Side-chain changes in a minibinder against a bacterial SnoaL-like protein

A methionine offered its flexible, nonpolar side chain from a helix of the target, a bacterial SnoaL-like domain-containing protein. Around it, helices and loops formed the site for a 63-residue minibinder. All structures and outcomes described here were computed, and none was confirmed by experiment.

Target sequence: MNSPLAAWHQAISAKDATALDTLLADTAVFHSPVVHSPQVGKDVTKMYLSAAFHVLANDSFHYVREVVDGQNAVLEFVVEVDGVTVNGVDMIHWDENGKIADFKVMLRPYKAINLIKDKMRAMLESL

Starting binder sequence: QLPWNLTEAQIVRIFRDWMEELGSPEKKVDGHTAAQTEELIREAARRGDARLALRTIARYFAR

The predicted pose of the binder on its target:
């Protein structure tokens, strides 16, 4: 049986946004690196994470540091997007059923935040 | 087919949350204020056109 973290890594590696249905709790909350207000609900979380998969999941994406303690993980990543090095952190909390209940993304530097904001907006505009 | 199913309320909430963080009180896009844009978003979502509603949000925050 895969650990919840292993399931997350597999979804990212495969660029498989369809796995999000299985990975997310119905009550999942997404915390954007751009918008302060938490985004509450599985479907809205899935919207943001699906867009993030589209924008960030390329061959340069890799994790550089991982800290795991109980039902929490802090996963630092690096990815190259349009010539910008994006350095970010995925903070994940799993519920007692191994489903993602809270997902927070933080990014650096300032130009990377702006680039990812524009890429996420553009992905939604292309719908 | 979108891989998620958002309600009108959720889509309008996305717009309002983005307005709170990124909005400007004097900004108009395509001749529409934020309030007029919200109404366009609501009308599209009410008709079941979530794609149009989300595109309208994205377009308002272009740049």
């Amino acid at each position: 049986m895969n650990s919840p973290l292993a399931a997350w890594h597999q979804a990212i590696s495969a660029k498989d946004a369809t796995a999000l249905d299985t990975l997310l709790a119905d009550t999942a909350v997404f915390h954007s690196p751009v918008v302060h207000s938490p985004q509450v609900g599985k479907d809205v979380t899935k919207m943001y994470l699906s867009a993030a998969f589209h924008v960030l999941a390329n061959d340069s994406f890799h994790y550089v540091r991982e800290v795991v303690d109980g039902q929490n993980a802090v996963l630092e990543f690096v990815v190259e997007v349009d010539g910008v090095t994006v350095n970010g952190v995925d903070m994940i909390h799993w519920d007692e059923n191994g489903k993602i209940a809270d997902f927070k993304v933080m990014l650096r530097p300032y130009k990377a935040i702006n680039l990812i904001k524009d890429k996420m907006r553009a992905m939604l505009e292309s719908l | 087919q979108l891989p998620w199913n958002l309600t009108e309320a959720q889509i309008v909430r996305i717009f309002r949350d983005w307005m709170e963080e990124l909005g400007s009180p004097e900004k108009k896009v395509d001749g529409h204020t934020a309030a007029q844009t919200e109404e366009l978003i609501r009308e599209a979502a009410r008709r079941g056109d979530a794609r149009l509603a989300l595109r309208t949000i994205a377009r308002y925050f272009a740049r």

The binder initially met the target mainly through its N-terminal loop and its first and third helices. Each design was made from the best design so far and compared with it.

Changing binder histidine 32 to tyrosine was predicted to be tolerated, without benefit. Neither ring made lasting contact with the target from this loop position, and the starting sequence was kept.

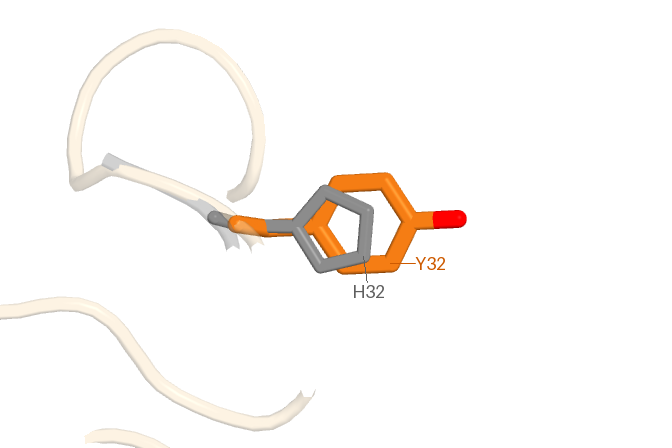
Histidine 32 to tyrosine, with no target residue in range; close-ups show old side chains in gray, new ones in orange and target residues in blue. Throughout, dashed lines are the polar contacts of just the one model drawn; a bond that most other predictions lack is treated as absent in the text.

With isoleucine 57 changed to leucine in the third helix, the binder was predicted to bind better. Neither residue engaged the target steadily, so contacts did not explain the gain. Leucine generally suits helices better and may have steadied this one. This became the best design so far, and Leu57 was carried forward.

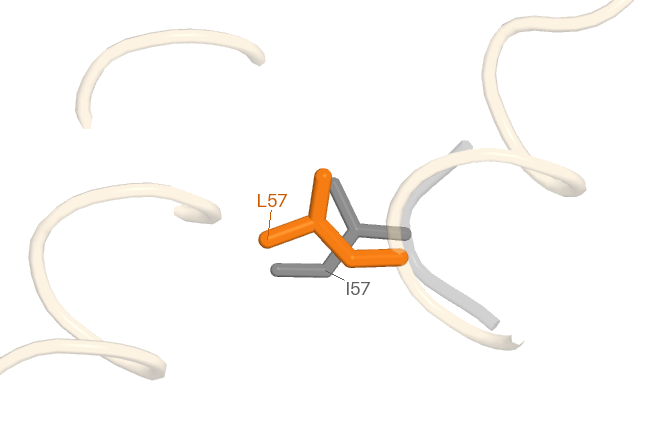
Isoleucine 57 to leucine, with no target residue close enough to draw.

Changing tryptophan 18 to methionine and glutamate 21 to phenylalanine, both in the first helix, brought a large predicted loss. Trp18 had lain against the target's Val35, Arg121 and Leu124 and hydrogen-bonded to its Tyr48. Glu21 had touched target Val35 and bonded to the His36 backbone. Neither replacement could reproduce those bonds, and the binder could no longer be placed reliably, though the two effects were not separable.

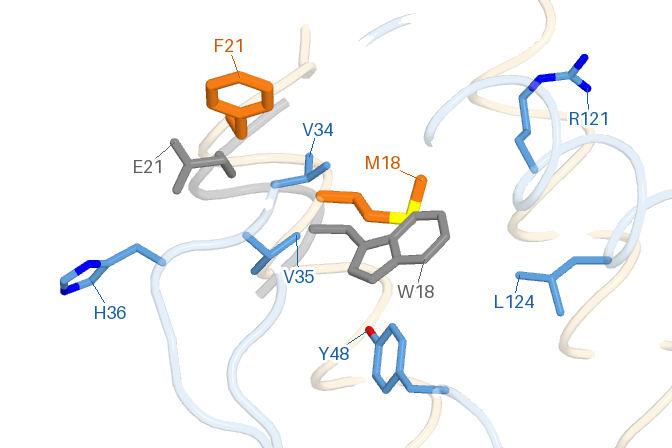
Tryptophan 18 to methionine and glutamate 21 to phenylalanine, with target Val34, Val35, His36, Tyr48, Arg121 and Leu124.

Changing threonine 56 to leucine left the modelled interface essentially unchanged. This third-helix position had no persistent target partner with either side chain, and the change was not retained.

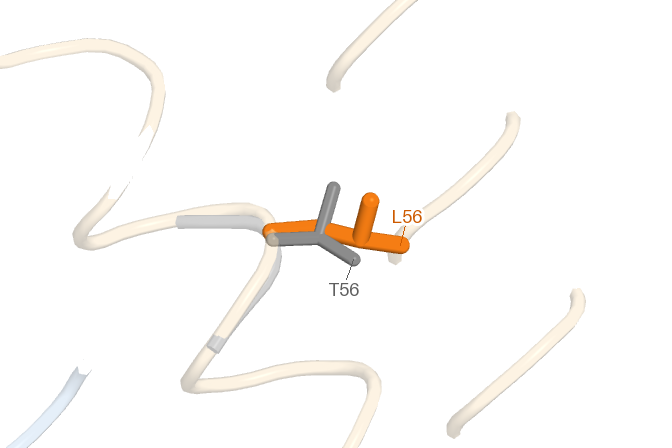
Threonine 56 to leucine, with no target residue nearby.

When arginine 55 was changed to glutamine and phenylalanine 61 to methionine, the modelled interface deteriorated sharply. Both third-helix replacements kept the existing contacts: Gln55 with the target's Glu125 and Leu127, including the bond to the latter's backbone, and Met61 with its Arg121. Binder Ile14 lost touch with target Val44. Removing a positive charge beside Glu125 or a ring beside Arg121 might have mattered, but the contacts explained little.

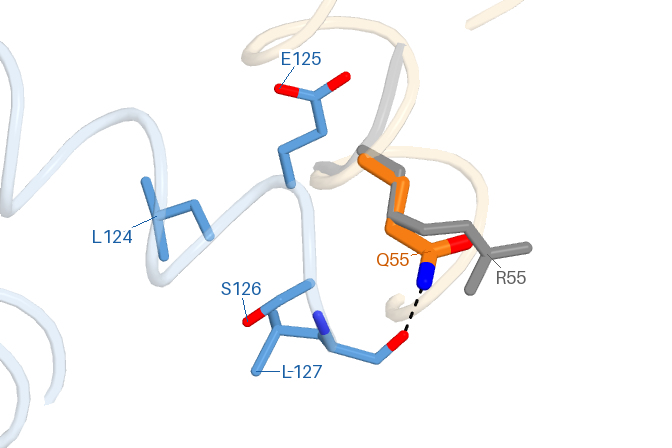
Arginine 55 to glutamine, with target Leu124, Glu125, Ser126 and Leu127.

A design changing proline 3 to leucine and glutamate 21 to tyrosine was predicted to bind worse. In the N-terminal loop, Leu3 preserved the backbone hydrogen bond to target Lys46. Tyr21 rested against the target's Val35 and His36 but lacked glutamate's bond to the His36 backbone, and binder Leu22 parted from target Lys117. The missing bond was a plausible cause, although neither change was tested alone.

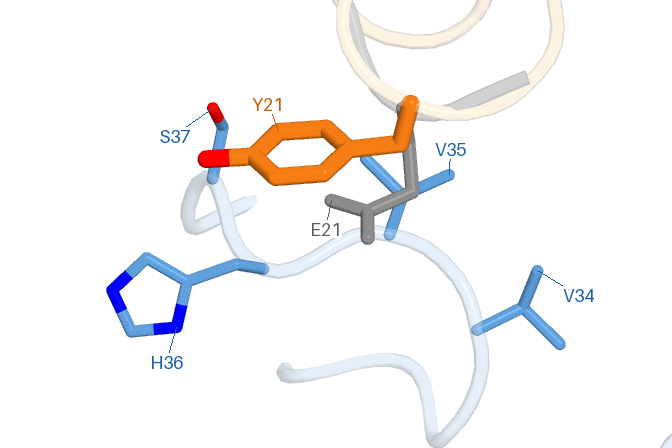
Glutamate 21 to tyrosine, with target Val34, Val35, His36 and Ser37.

Changing aspartate 17 to threonine in the first helix was predicted to be damaging. Asp17 had touched the target's Ser37 and hydrogen-bonded to its Gln39. Thr17 instead met target Val35, which binder Trp18 ceased to touch. New contacts, from binder Leu6 to target Met47 and binder Glu20 to target Ser37, did not compensate, suggesting that a carboxylate suited this polar loop better.

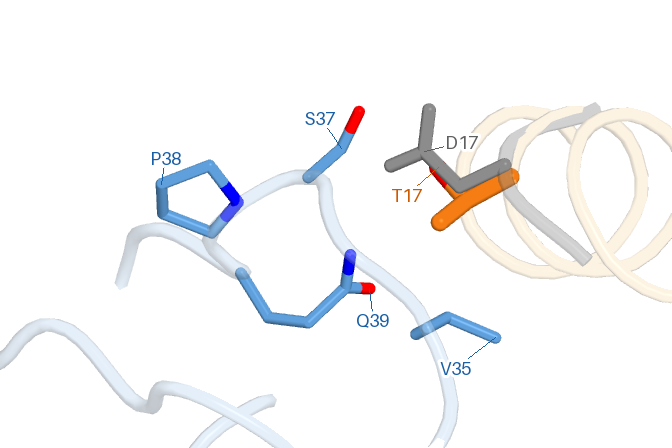
Aspartate 17 to threonine, with target Val35, Ser37, Pro38 and Gln39.

A large predicted loss followed the third-helix changes of leucine 54 to histidine and alanine 58 to serine. Leu54 had nestled against the target's Met47 and Leu127, whereas His54 only grazed its Met47 and Leu124. Ser58 added hydrogen bonding to target Arg121 but gave up alanine's contact with Leu124. Binder Pro3 and Trp4 also lost contacts. Together, the polar replacements probably fitted this nonpolar patch poorly.

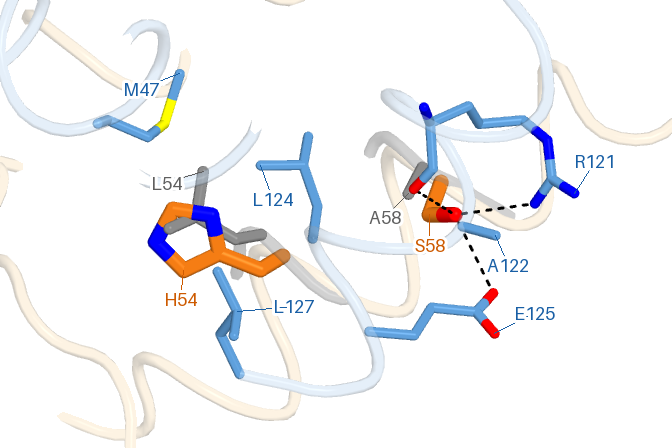
Alanine 58 to serine and leucine 54 to histidine, with target Met47, Arg121, Ala122, Leu124, Glu125 and Leu127.

With proline 3 changed to tryptophan and phenylalanine 61 to valine, the binder was predicted to bind far worse. Trp3 reached the target's Thr18 but lost the backbone bond to its Lys46. Val61 still touched target Arg121, while binder Ala58 lost its backbone bond to that residue and binder Trp4 left target Asp43. Both ends of the binder were disturbed, so neither change could be singled out.

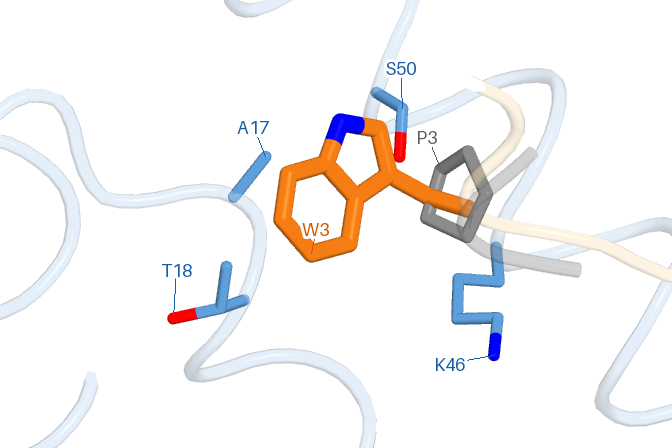
Proline 3 to tryptophan, with target Ala17, Thr18, Lys46 and Ser50.

Changing asparagine 5 to serine was predicted to be neutral. Both small polar residues merely brushed target Asp43 from the N-terminal loop. A hydrogen bond appeared between binder Glu20 and target Ser37 without evident benefit, and Asn5 was kept.

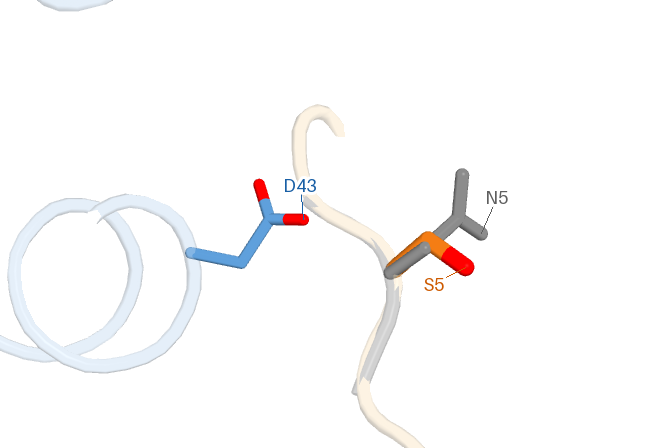
Asparagine 5 to serine, with target Asp43.

The modelled interface deteriorated greatly on changing leucine 54 to phenylalanine. The ring kept contact with the target's Met47 but not its Leu127. Binder Arg51 gained a bond to that leucine's backbone, yet binder Trp18 and Ala58 lost their packing against target Arg121, and binder Trp4 left target Asp43. Read alongside the histidine design, this suggested that the position needed leucine's shape as well as nonpolar character.

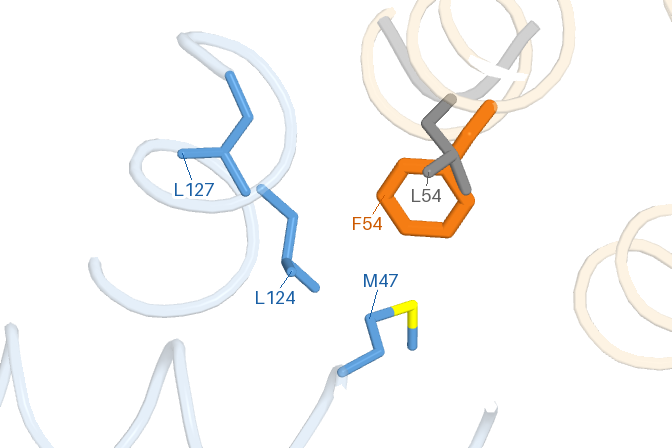
Leucine 54 to phenylalanine, with target Met47, Leu124 and Leu127.

Changing leucine 6 to valine and aspartate 17 to histidine was predicted to be severely damaging. Leu6 had reached from the N-terminal loop to the target's Asp43 and Val44, and Asp17 had bonded to its Gln39. No dependable binding arrangement emerged afterwards, so shortening the leucine, replacing the carboxylate or both could have been responsible.

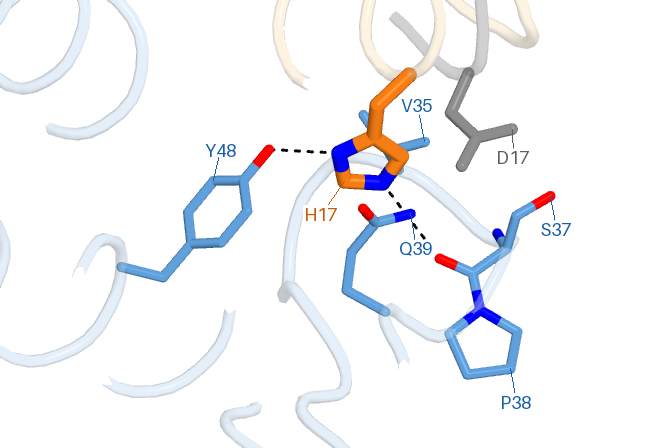
Aspartate 17 to histidine, with target Val35, Ser37, Pro38, Gln39 and Tyr48.

Changing tryptophan 4 to arginine produced a predicted loss. From the N-terminal loop, the indole had spanned the target's Asp43, Lys46, Met47 and Leu127, whereas arginine found no stable partner. Binder Pro3 came to touch target Met47 but lost its bond to Lys46. A flexible, charged chain apparently could not replace the broad ring.

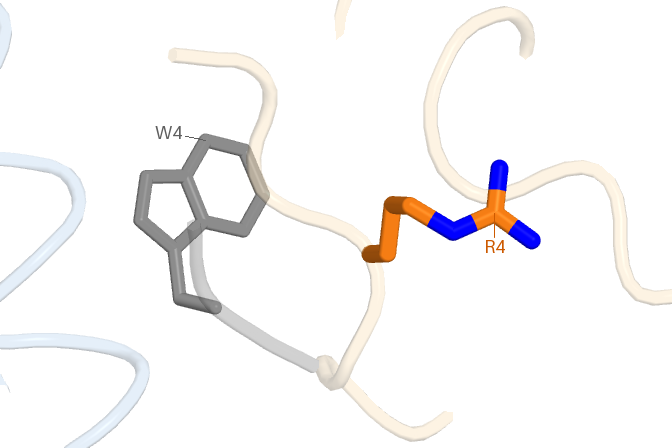
Tryptophan 4 to arginine, with the old binder laid onto the new pose and no target residue in range.

After glutamine 10 in the first helix was changed to tyrosine, the design was predicted to bind much worse. Tyr10 kept the contact with target Val44 and even added a hydrogen bond to the backbone of target Val40. The contacts therefore did not account for the loss, although the ring may have been awkward to accommodate.

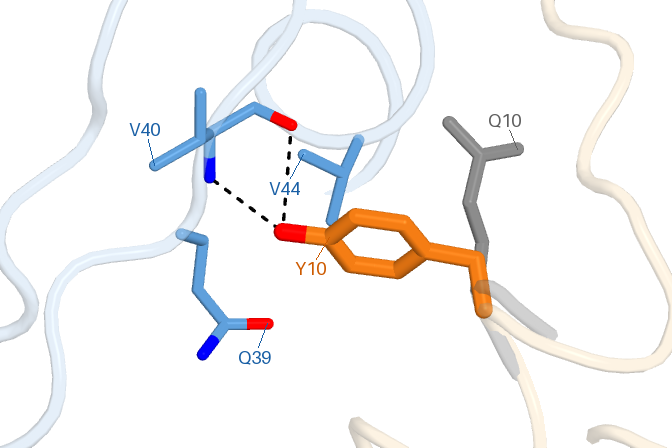
Glutamine 10 to tyrosine, with target Gln39, Val40 and Val44.

Changing leucine 6 to alanine and alanine 58 to isoleucine gave a large predicted loss. The complex became too uncertain for contacts to be assigned. Ala6 may have been too short for the target's Asp43 and Val44, and Ile58 too bulky where alanine had sat against its Arg121, Leu124 and Glu125. Neither explanation was tested separately.

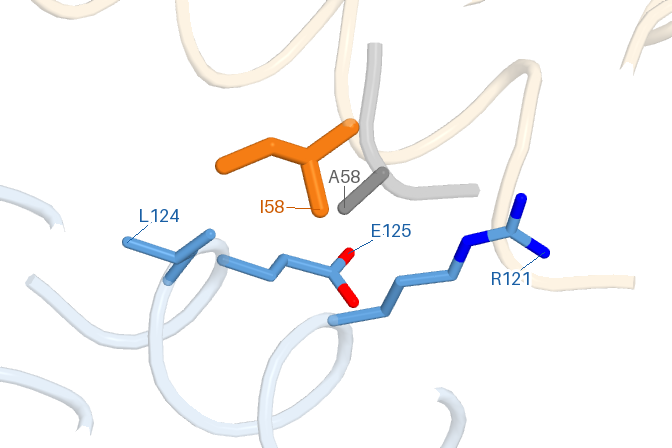
Alanine 58 to isoleucine, with target Arg121, Leu124 and Glu125.

Changing phenylalanine 61 to histidine was predicted to be highly damaging. Phenylalanine had rested against target Arg121, which histidine scarcely reached. The larger, nonpolar ring probably made a better surface for arginine, a reading consistent with the losses in the paired designs containing Met61 or Val61.

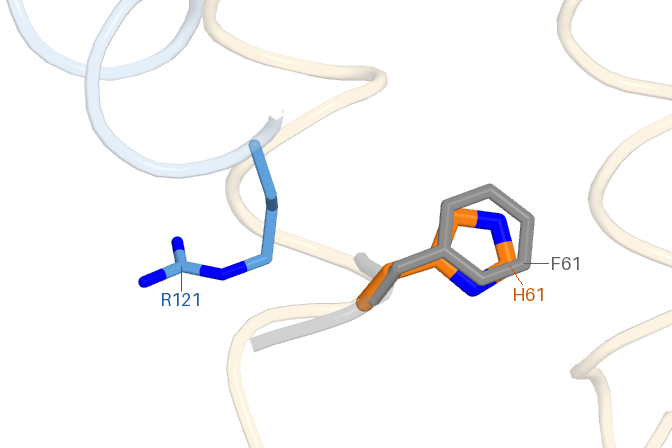
Phenylalanine 61 to histidine, with target Arg121.

The modelled interface deteriorated steeply when aspartate 17 was changed to threonine and alanine 62 to aspartate. Thr17 bonded to target Gln39 this time, but binder Trp18 again left target Val35. In the C-terminal loop, where alanine had made only glancing contact, Asp62 formed a salt bridge with the target's Arg121 while approaching its like-charged Glu125. The loss exceeded that with Thr17 alone, suggesting that repulsion outweighed the bridge.

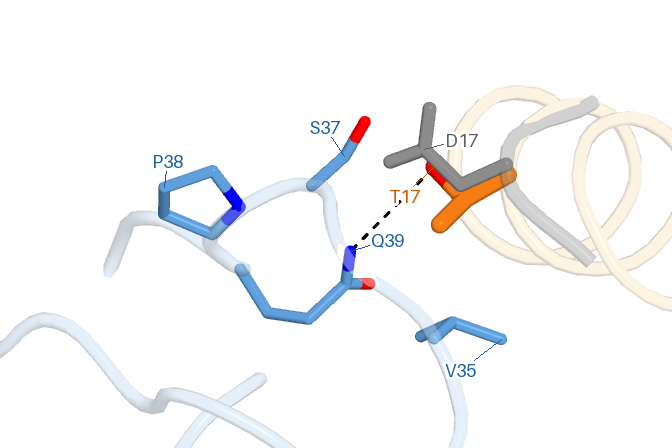
Aspartate 17 to threonine, with target Val35, Ser37, Pro38 and Gln39.

Changing glutamine 10 to glutamate and alanine 50 to glutamine was predicted to be advantageous. Glu10 touched target Val44 as glutamine had, keeping a similar shape while adding charge. Position 50, in the third helix, had no steady target partner before or after. The contacts neither explained the gain nor showed which change supplied it, and both were retained.

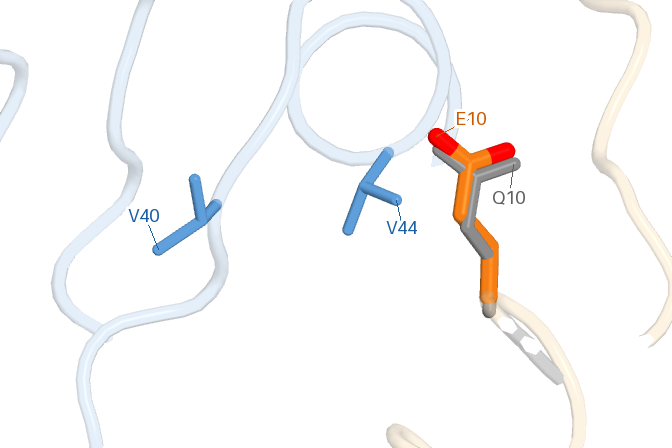
Glutamine 10 to glutamate, with target Val40 and Val44.

That design, carrying Glu10, Gln50 and Leu57, was the best overall. It had a confidently modelled interface and was predicted to bind far better than the starting binder.

Final binder sequence: QLPWNLTEAEIVRIFRDWMEELGSPEKKVDGHTAAQTEELIREAARRGDQRLALRTLARYFAR

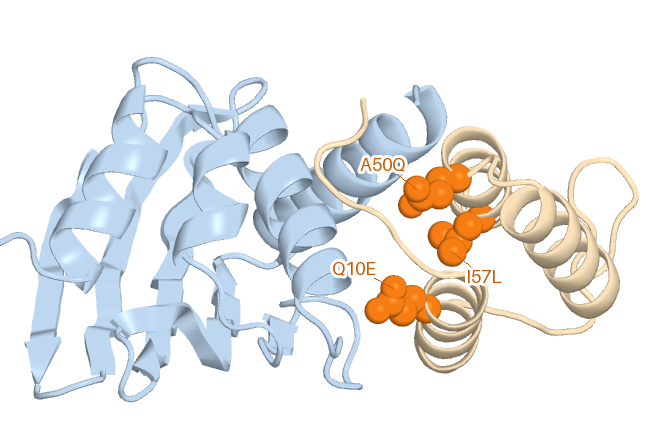
The final complex, with the target in pale blue, the binder in pale orange and side chains differing from the start as orange spheres.

Overall, the predictions favored covering the target's Met47 with binder Trp4, Ile14 and Leu54, and meeting its Arg121 with Trp18, a small Ala58 and the nonpolar ring of Phe61. Along the target's loop, they favored carboxylates at binder positions 17 and 21, bonded to Gln39 and the His36 backbone. Binder Leu6 and a slender Glu10 bordered target Val44, while binder Arg55 and Arg59 met target Glu125. Support for binder positions 6, 18, 21, 55 and 58 came only from paired changes, and Ile14 and Arg59 were never varied.

The predictions disfavored arginine at binder position 4, tyrosine at 10, threonine at 17, rings at 54, histidine at 61 and probably an acid at 62. Extra hydrogen bonds did not ensure a gain. What fared best in the models was an intact set of existing contacts, combined with modest changes beside or behind the interface.